Design review of an antibody Fv against a DUF86 domain-containing protein

Target, a DUF86 domain-containing protein from Candidatus Pacearchaeota archaeon: MKFDIDSFKKRYDQCKDKNRYQGVDKDIYRYYFKSSKNDLSKSQDELLSRNLFWSIVALDSSVSQFIHGISIEKSGLRPKSRVCAENLVFAEEFLSEDEYIVIQNIRELRNKAVYDALFRDDLDSSVIKGLMGQLEDIFIKFGVENDW

Starting Fv, with heavy (HC) and light (LC) chains each numbered sequentially: VH: DVQLQESGPSLVKPSQTLSLTCSVTGDLRHIYGWSWIRKFPGNRLEYMGYVMTGGRTVYNPSLKSRISITRDTSKNQYYLDLNSVTTEDTATYYCANRRLEYWGQGTLVTVSA VL: DIVLTQSPATLSVTPGNSVSLSCRASQSVLNLLHWYQQKSHESPRLLIKAGGLLASGIPSRFSGSGSGTDFTLSINSVETEDFGMYFCQQSLLRIPTFGGGTKLEIK

The two are predicted to dock like this:
Amino acid sequence: MKFDIDSFKKRYDQCKDKNRYQGVDKDIYRYYFKSSKNDLSKSQDELLSRNLFWSIVALDSSVSQFIHGISIEKSGLRPKSRVCAENLVFAEEFLSEDEYIVIQNIRELRNKAVYDALFRDDLDSSVIKGLMGQLEDIFIKFGVENDW
Amino acid sequence: DVQLQESGPSLVKPSQTLSLTCSVTGDLRHIYGWSWIRKFPGNRLEYMGYVMTGGRTVYNPSLKSRISITRDTSKNQYYLDLNSVTTEDTATYYCANRRLEYWGQGTLVTVSA
Amino acid sequence: DIVLTQSPATLSVTPGNSVSLSCRASQSVLNLLHWYQQKSHESPRLLIKAGGLLASGIPSRFSGSGSGTDFTLSINSVETEDFGMYFCQQSLLRIPTFGGGTKLEIK
């Protein structure tokens, strides 16, 4: 696996050429950060109840809201898809390789759980808890946990 | 791009507090956390804990309430306090960024009577 | 706690030959496994990130592979500057852990 900013810049340009971004008031990023915090809390609740599938689904939803929020806060652009949101935030270097690795692992784990019913029985609560802790540190770095 | 340097005493008596300073220079724009690691005789590495730029700390449970990591962001300095040391705390102590990409040179601290 | 077990403890090699170092985790760490080199009297140097990403400034003769619990560091055509200690480290947990190390020495 390779983090490649030039590849993100190319895909970001493709998203721009296809009108995949909407200019918005930057201040609405706060609603996205609030939503990402709420989804993280739901992921924590599901983990405590040992509902591992719903925990990872909520965790990935938290990530999605977060990267949309970062895009809006730093660029004033609301992406029209998760893929274009990722291309923007990594091409502009709003997020780093370390954040990309965490985000990719969460997305991949959620996708495996959605597509493979047998894999749902193989979900590991310690892996989800570890990824959740890493996302919590990212949220602290970017001020997601701040009062509104 | 980032340089770290540990400083502090090389000899500490049992039951005392080990206090070290990490001084950091360079391009800190993408550094959001600072950690302490130690290497025991015999090449065993132990991650001790970290402090985030905003002040949040996370400590290795094996150190319980003996450890404190603090910061002075105006001086770009980060501090380790390890209370109630014993000879088993003899190690080389390193500071590093949270990602463990940049490390200081290390400072040997011997705990003996 | 996630225990990382490195093998062998010591590996003797003639410069020019290739070697592989093993790191096994007590539970899955996904791809969140990193490799460090530490030469005598030096600090650790990051070699490989996330199981396979080459760190900045590291020669391409170093490569990493594996995911989950089993990881390998490979050094293709060992050079005299490569001798020293090699450690793996997991970053899945907020408090990472390190392997016990493999000493690479001249045969």

The structures and binding effects described here are computed estimates that only experiments could confirm.

1. HC Arg99→Tyr in CDR-H3 and LC Leu53→Met in CDR-L2 improved predicted binding over the starting design and were carried forward. The leucine had only grazed the target, whereas the flexible methionine settled against target Phe3, Glu97 and Ile101. The tyrosine still touched target Asp98 but gave up arginine's salt bridge, and LC Lys49 formed one there instead. Closer packing may explain the gain, though neither mutation was tested alone.

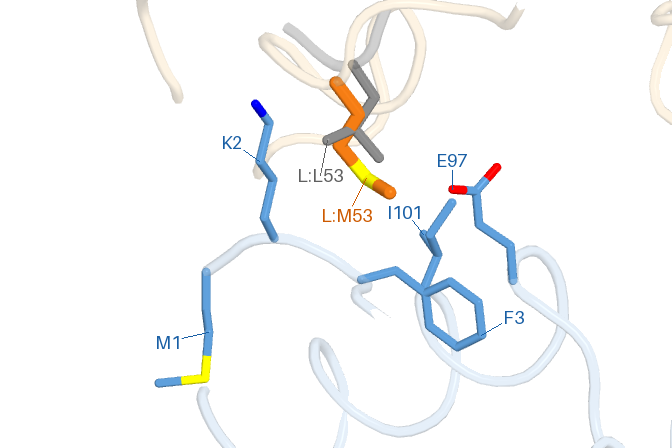
LC Leu53→Met, with the old side chain gray, the new one orange, and target Met1, Lys2, Phe3, Glu97 and Ile101 blue. Throughout, dashed lines are the polar contacts of just the one model drawn; the text counts only contacts that most of the models share.

2. With HC Arg56→Gln in CDR-H2 and HC Arg98→Lys in CDR-H3, the mutant came out ahead in the prediction and became the best design so far. Glutamine stayed against target Ile140 but dropped the salt bridge to target Asp137. Lysine kept its position's bridge to that aspartate and also packed against it. Three binder arginines had originally shared this carboxylate, so one charge may have been dispensable.

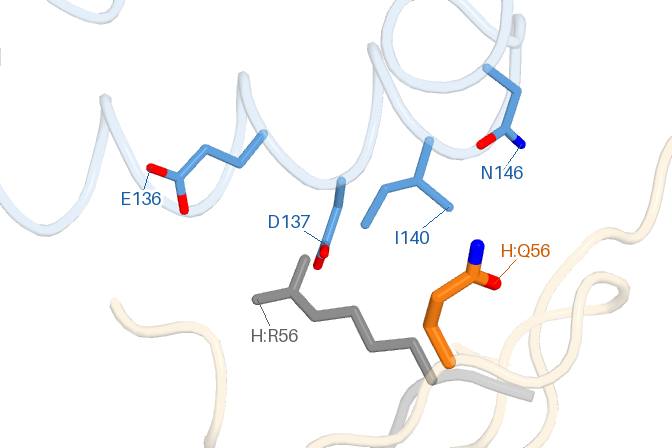
HC Arg56→Gln beside target Glu136, Asp137, Ile140 and Asn146.

3. HC Met52→Leu and HC Gln56→Lys, both in CDR-H2, left predicted binding essentially unchanged and were not kept. Leucine lay against target Asp137 and Ile140 as methionine had, and lysine took over glutamine's contact with the isoleucine. The restored positive charge made no salt bridge. Elsewhere, LC Leu32 picked up a contact with target Asn105.

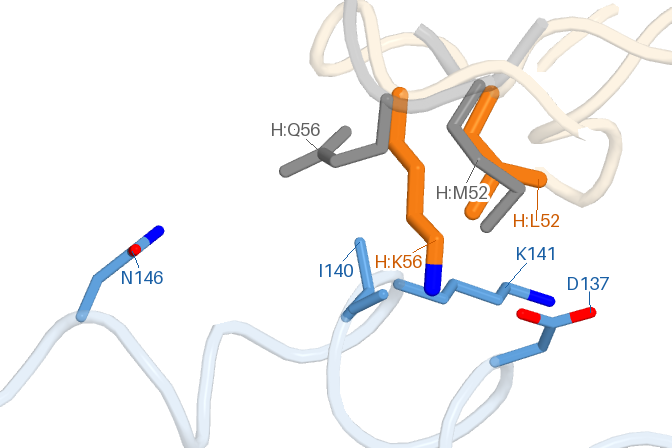
HC Met52→Leu and HC Gln56→Lys near target Asp137, Ile140, Lys141 and Asn146.

4. Combining HC Met52→Tyr with LC Asn31→Phe in CDR-L1 gave a much poorer predicted binder, which was set aside. Tyrosine retained the contacts with target Asp137 and Ile140. Phenylalanine still touched target Met1, but its ring could not replace asparagine's hydrogen bond to target Asn105, which it met through packing and a backbone bond. Either lost polarity or added aromatic bulk could have been responsible.

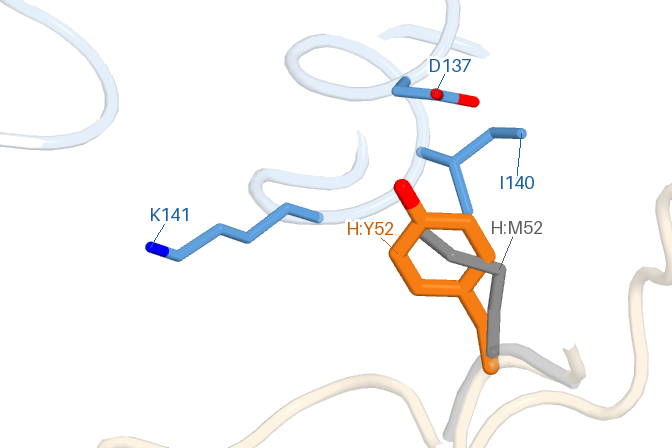
HC Met52→Tyr with target Asp137, Ile140 and Lys141.

5. LC Leu92→Gly and LC Leu93→Arg in CDR-L3 sharply reduced predicted binding and were dropped. Both leucines had made backbone hydrogen bonds to target Gln134, and LC Leu92 had covered target Val127, Gly130 and Leu131. The mutant could not be placed reliably, so its contacts were unknown. Glycine plausibly removed a hydrophobic anchor and loosened the loop, but the arginine may also have contributed.

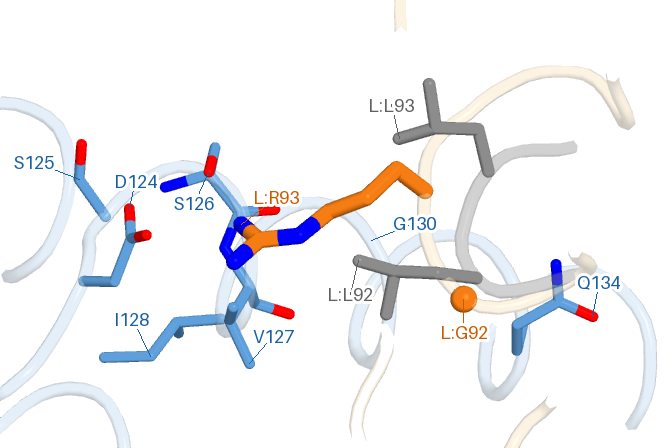
LC Leu92→Gly and LC Leu93→Arg, laid onto the earlier design's pose, near target Ser126, Val127, Gly130 and Gln134.

6. For HC Lys98→Thr with HC Tyr99→Asn, the predicted effect was negative, so CDR-H3 stayed as it was. The short, neutral threonine lost lysine's packing and salt bridge at target Asp137. Asparagine exchanged tyrosine's packing against target Asp98 for a hydrogen bond, and the backbone bond from LC Leu93 to target Gln134 disappeared. The new hydrogen bond apparently could not offset these losses.

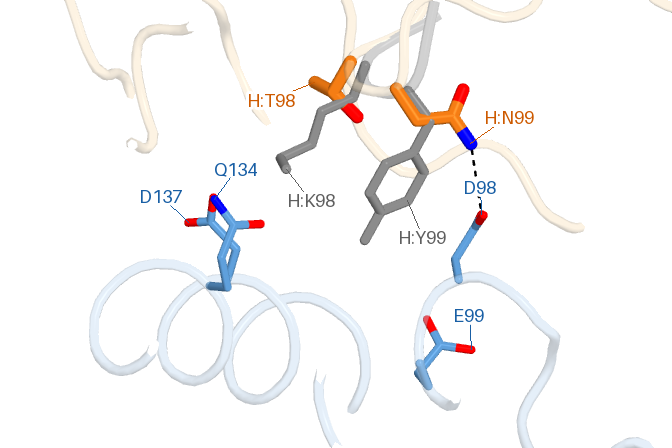
HC Lys98→Thr and HC Tyr99→Asn beside target Asp98, Glu99, Gln134 and Asp137.

7. The CDR-L1 mutations LC Ser28→Asn and LC Leu30→Ile came out about level in the prediction and were not adopted. Asparagine rested against target Val127, which serine had scarcely reached, and isoleucine preserved leucine's contacts with target Asn105, Val127 and Leu131. Meanwhile, LC Leu92 lost touch with target Leu131, and HC Met52 traded target Asp137 for Lys141. These small shifts may have cancelled out.

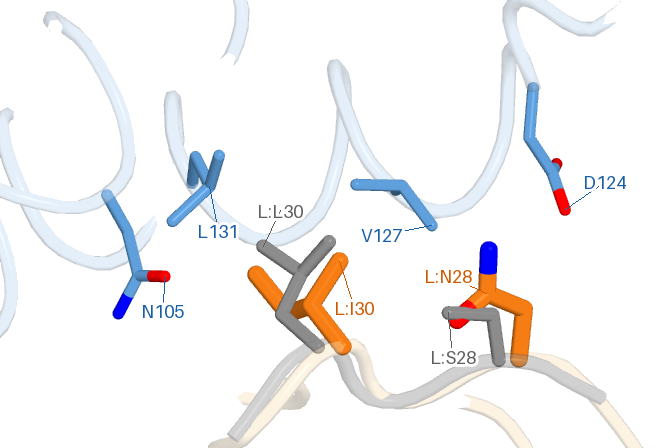
LC Ser28→Asn and LC Leu30→Ile with target Asn105, Asp124, Val127 and Leu131.

8. A mutant carrying LC Leu30→Val in CDR-L1 and LC Arg94→Ser in CDR-L3 came out far behind in the prediction and was discarded. Valine reached only target Val127, losing Asn105 and Leu131. Arginine had formed salt bridges with target Glu136 and Asp137 while lying against target Gly133 and bonding to its backbone; serine made no lasting contact. HC Tyr50 also stopped packing against target Asp137. Both substitutions stripped away interactions, so neither could take sole blame.

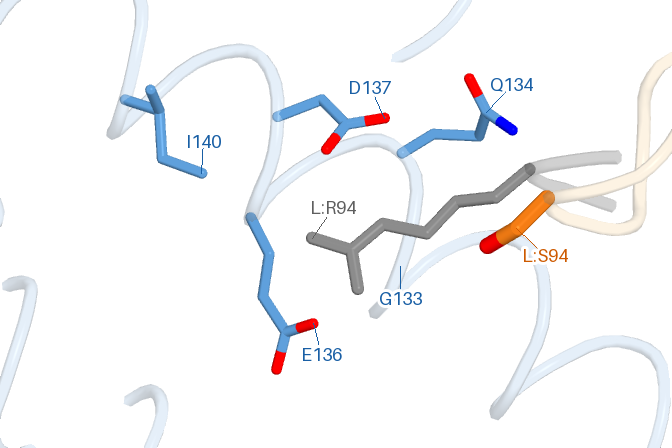
LC Arg94→Ser near target Gly133, Gln134, Glu136, Asp137 and Ile140.

9. HC Tyr32→Asn in CDR-H1 and LC Asn31→Thr in CDR-L1 produced a better predicted binder, which became the best design so far. The new asparagine kept tyrosine's contact with target Lys141 and added a hydrogen bond. Threonine still touched target Met1 and hydrogen-bonded to target Asn105, now with a backbone bond as well. Compact polar side chains seemed to suit these polar partners, although their contributions were not separated.

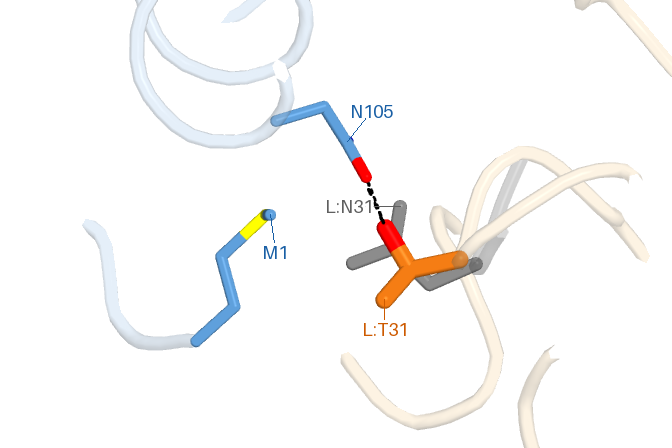
LC Asn31→Thr with target Met1 and Asn105.

10. After LC Leu32→Tyr in CDR-L1 and LC Met53→Trp in CDR-L2, predicted binding was greatly reduced, and neither was retained. Tyrosine extended leucine's contact with target Asn105 to Ile101, Leu131 and Gln134. Tryptophan kept target Glu97 and Ile101, left Met1, and reached Lys2, Phe3 and Tyr100. However, backbone hydrogen bonds were lost from LC Thr31 to target Asn105 and from LC Leu93 to target Gln134. The larger rings may have displaced the neighboring loops despite touching more of the target.

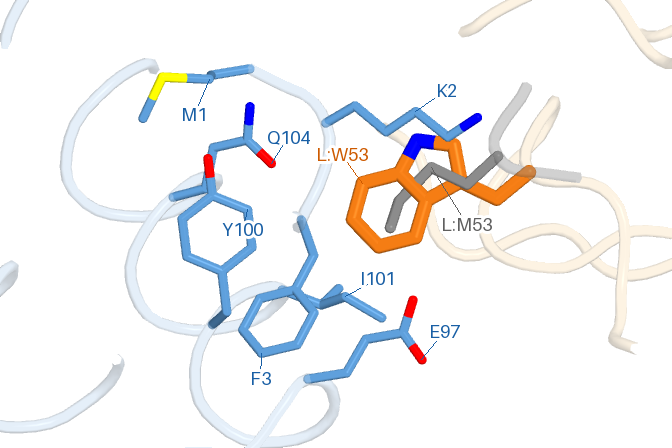
LC Met53→Trp among target Met1, Lys2, Phe3, Glu97, Tyr100 and Ile101.

11. HC Arg29→Val in CDR-H1, together with HC Met52→Leu, had a roughly neutral predicted effect, and the best design so far stood. Valine lost arginine's salt bridge to target Glu93, while leucine again matched methionine at target Asp137 and Ile140. Packing also lapsed between HC Asn32 and target Lys141, and between HC Gln56 and target Ile140. The lost bridge therefore appeared nonessential.

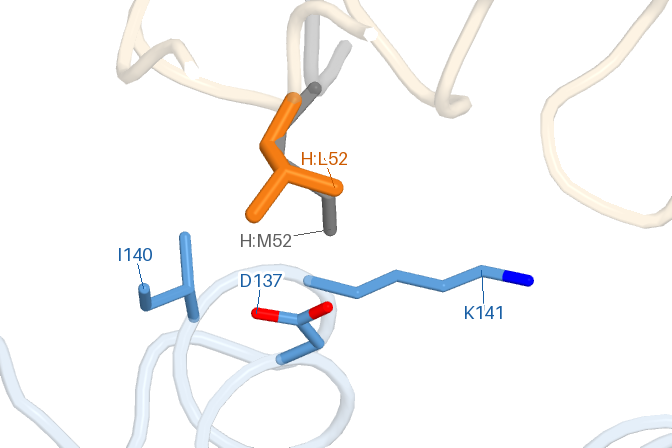
HC Met52→Leu beside target Asp137, Ile140 and Lys141.

12. Pairing HC Arg29→Gly with HC Tyr50→Trp in CDR-H2 made a poorer predicted binder that was not carried forward. Glycine gave up the bridge to target Glu93. Tryptophan still touched target Asp137 but lacked tyrosine's hydrogen bond to it. HC Met52 also lost that aspartate, and LC Arg94 lost its bond to the target Gly133 backbone. Since valine had been tolerated at HC position 29, tryptophan was the likelier cause, though glycine's flexibility could have mattered.

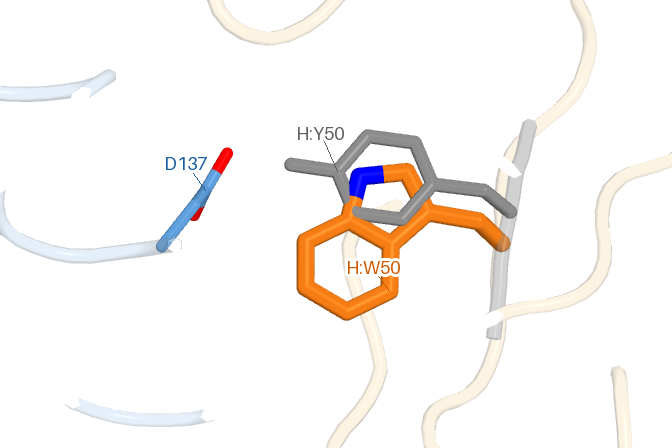
HC Tyr50→Trp with target Asp137.

13. With HC Met52→Leu and LC Leu93→Asp, predicted binding was about the same, and neither was adopted. The new leucine maintained packing against target Asp137 and Ile140. Aspartate preserved the backbone hydrogen bond to target Gln134, suggesting that LC position 93 contributed mainly through its main chain.

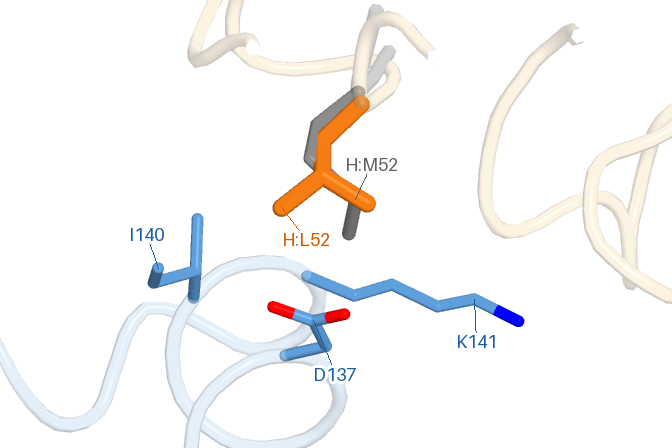
HC Met52→Leu near target Asp137, Ile140 and Lys141.

14. HC Gly54→Asn and HC Val58→Ile in CDR-H2 came out roughly even in the prediction and were left out. Asparagine reached target Ile140 where glycine had made no stable contact, but HC Gln56 lost that same partner, so one contact may simply have replaced another. Neither side chain at HC position 58 engaged the target consistently.

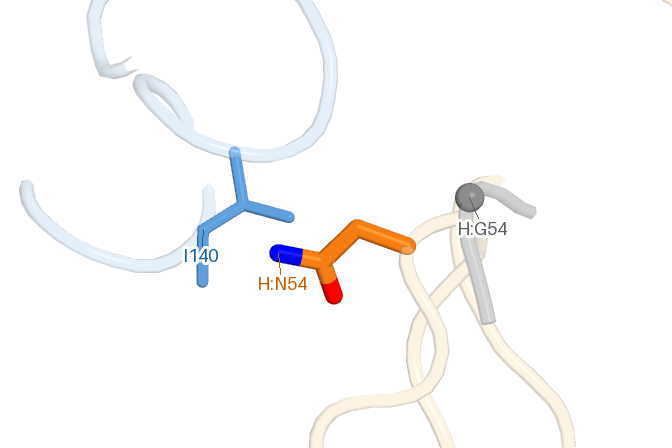
HC Gly54→Asn beside target Ile140.

The best design overall was mutant 9, a far better predicted binder than the start. It carried HC Tyr32→Asn, Arg56→Gln, Arg98→Lys and Arg99→Tyr, along with LC Asn31→Thr and Leu53→Met, and its interface was modelled with confidence.

Final sequence: VH: DVQLQESGPSLVKPSQTLSLTCSVTGDLRHINGWSWIRKFPGNRLEYMGYVMTGGQTVYNPSLKSRISITRDTSKNQYYLDLNSVTTEDTATYYCANKYLEYWGQGTLVTVSA VL: DIVLTQSPATLSVTPGNSVSLSCRASQSVLTLLHWYQQKSHESPRLLIKAGGMLASGIPSRFSGSGSGTDFTLSINSVETEDFGMYFCQQSLLRIPTFGGGTKLEIK

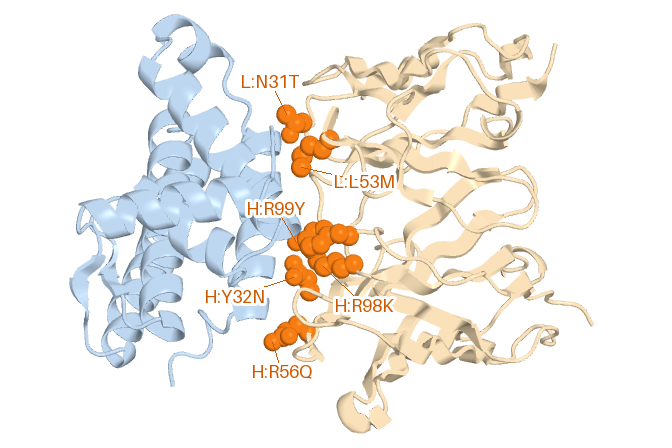
The whole final complex, with the target pale blue, the binder pale orange and side chains that differ from the start as orange spheres.

Against this target, the predictions favored positive charge and hydrogen bonding around target Glu136 and Asp137. LC Arg94 bridged both acids, while HC Lys98 and HC Tyr50 engaged the aspartate. Extra charge at HC position 56 showed no benefit. The hydrophobic patch at target Val127 and Leu131 suited leucine at LC position 92 and leucine or isoleucine at LC position 30, with the CDR-L3 backbone bonding to nearby target Gln134.

The predictions also favored small polar residues, LC Thr31 and HC Asn32, opposite target Asn105 and Lys141. Around target Glu97, Asp98 and Ile101, the preferred combination was charge from LC Lys49 with packing from LC Met53 and HC Tyr99. Methionine or leucine served at HC position 52, against target Ile140.

Because mutations came in pairs, the warnings for single positions remain inferences. The predictions disfavored mutants with aromatic residues at LC positions 31, 32 and 53 or HC position 52, tryptophan at HC position 50, or short replacements for LC Leu30, LC Leu92, LC Arg94, HC Lys98 and HC Tyr99.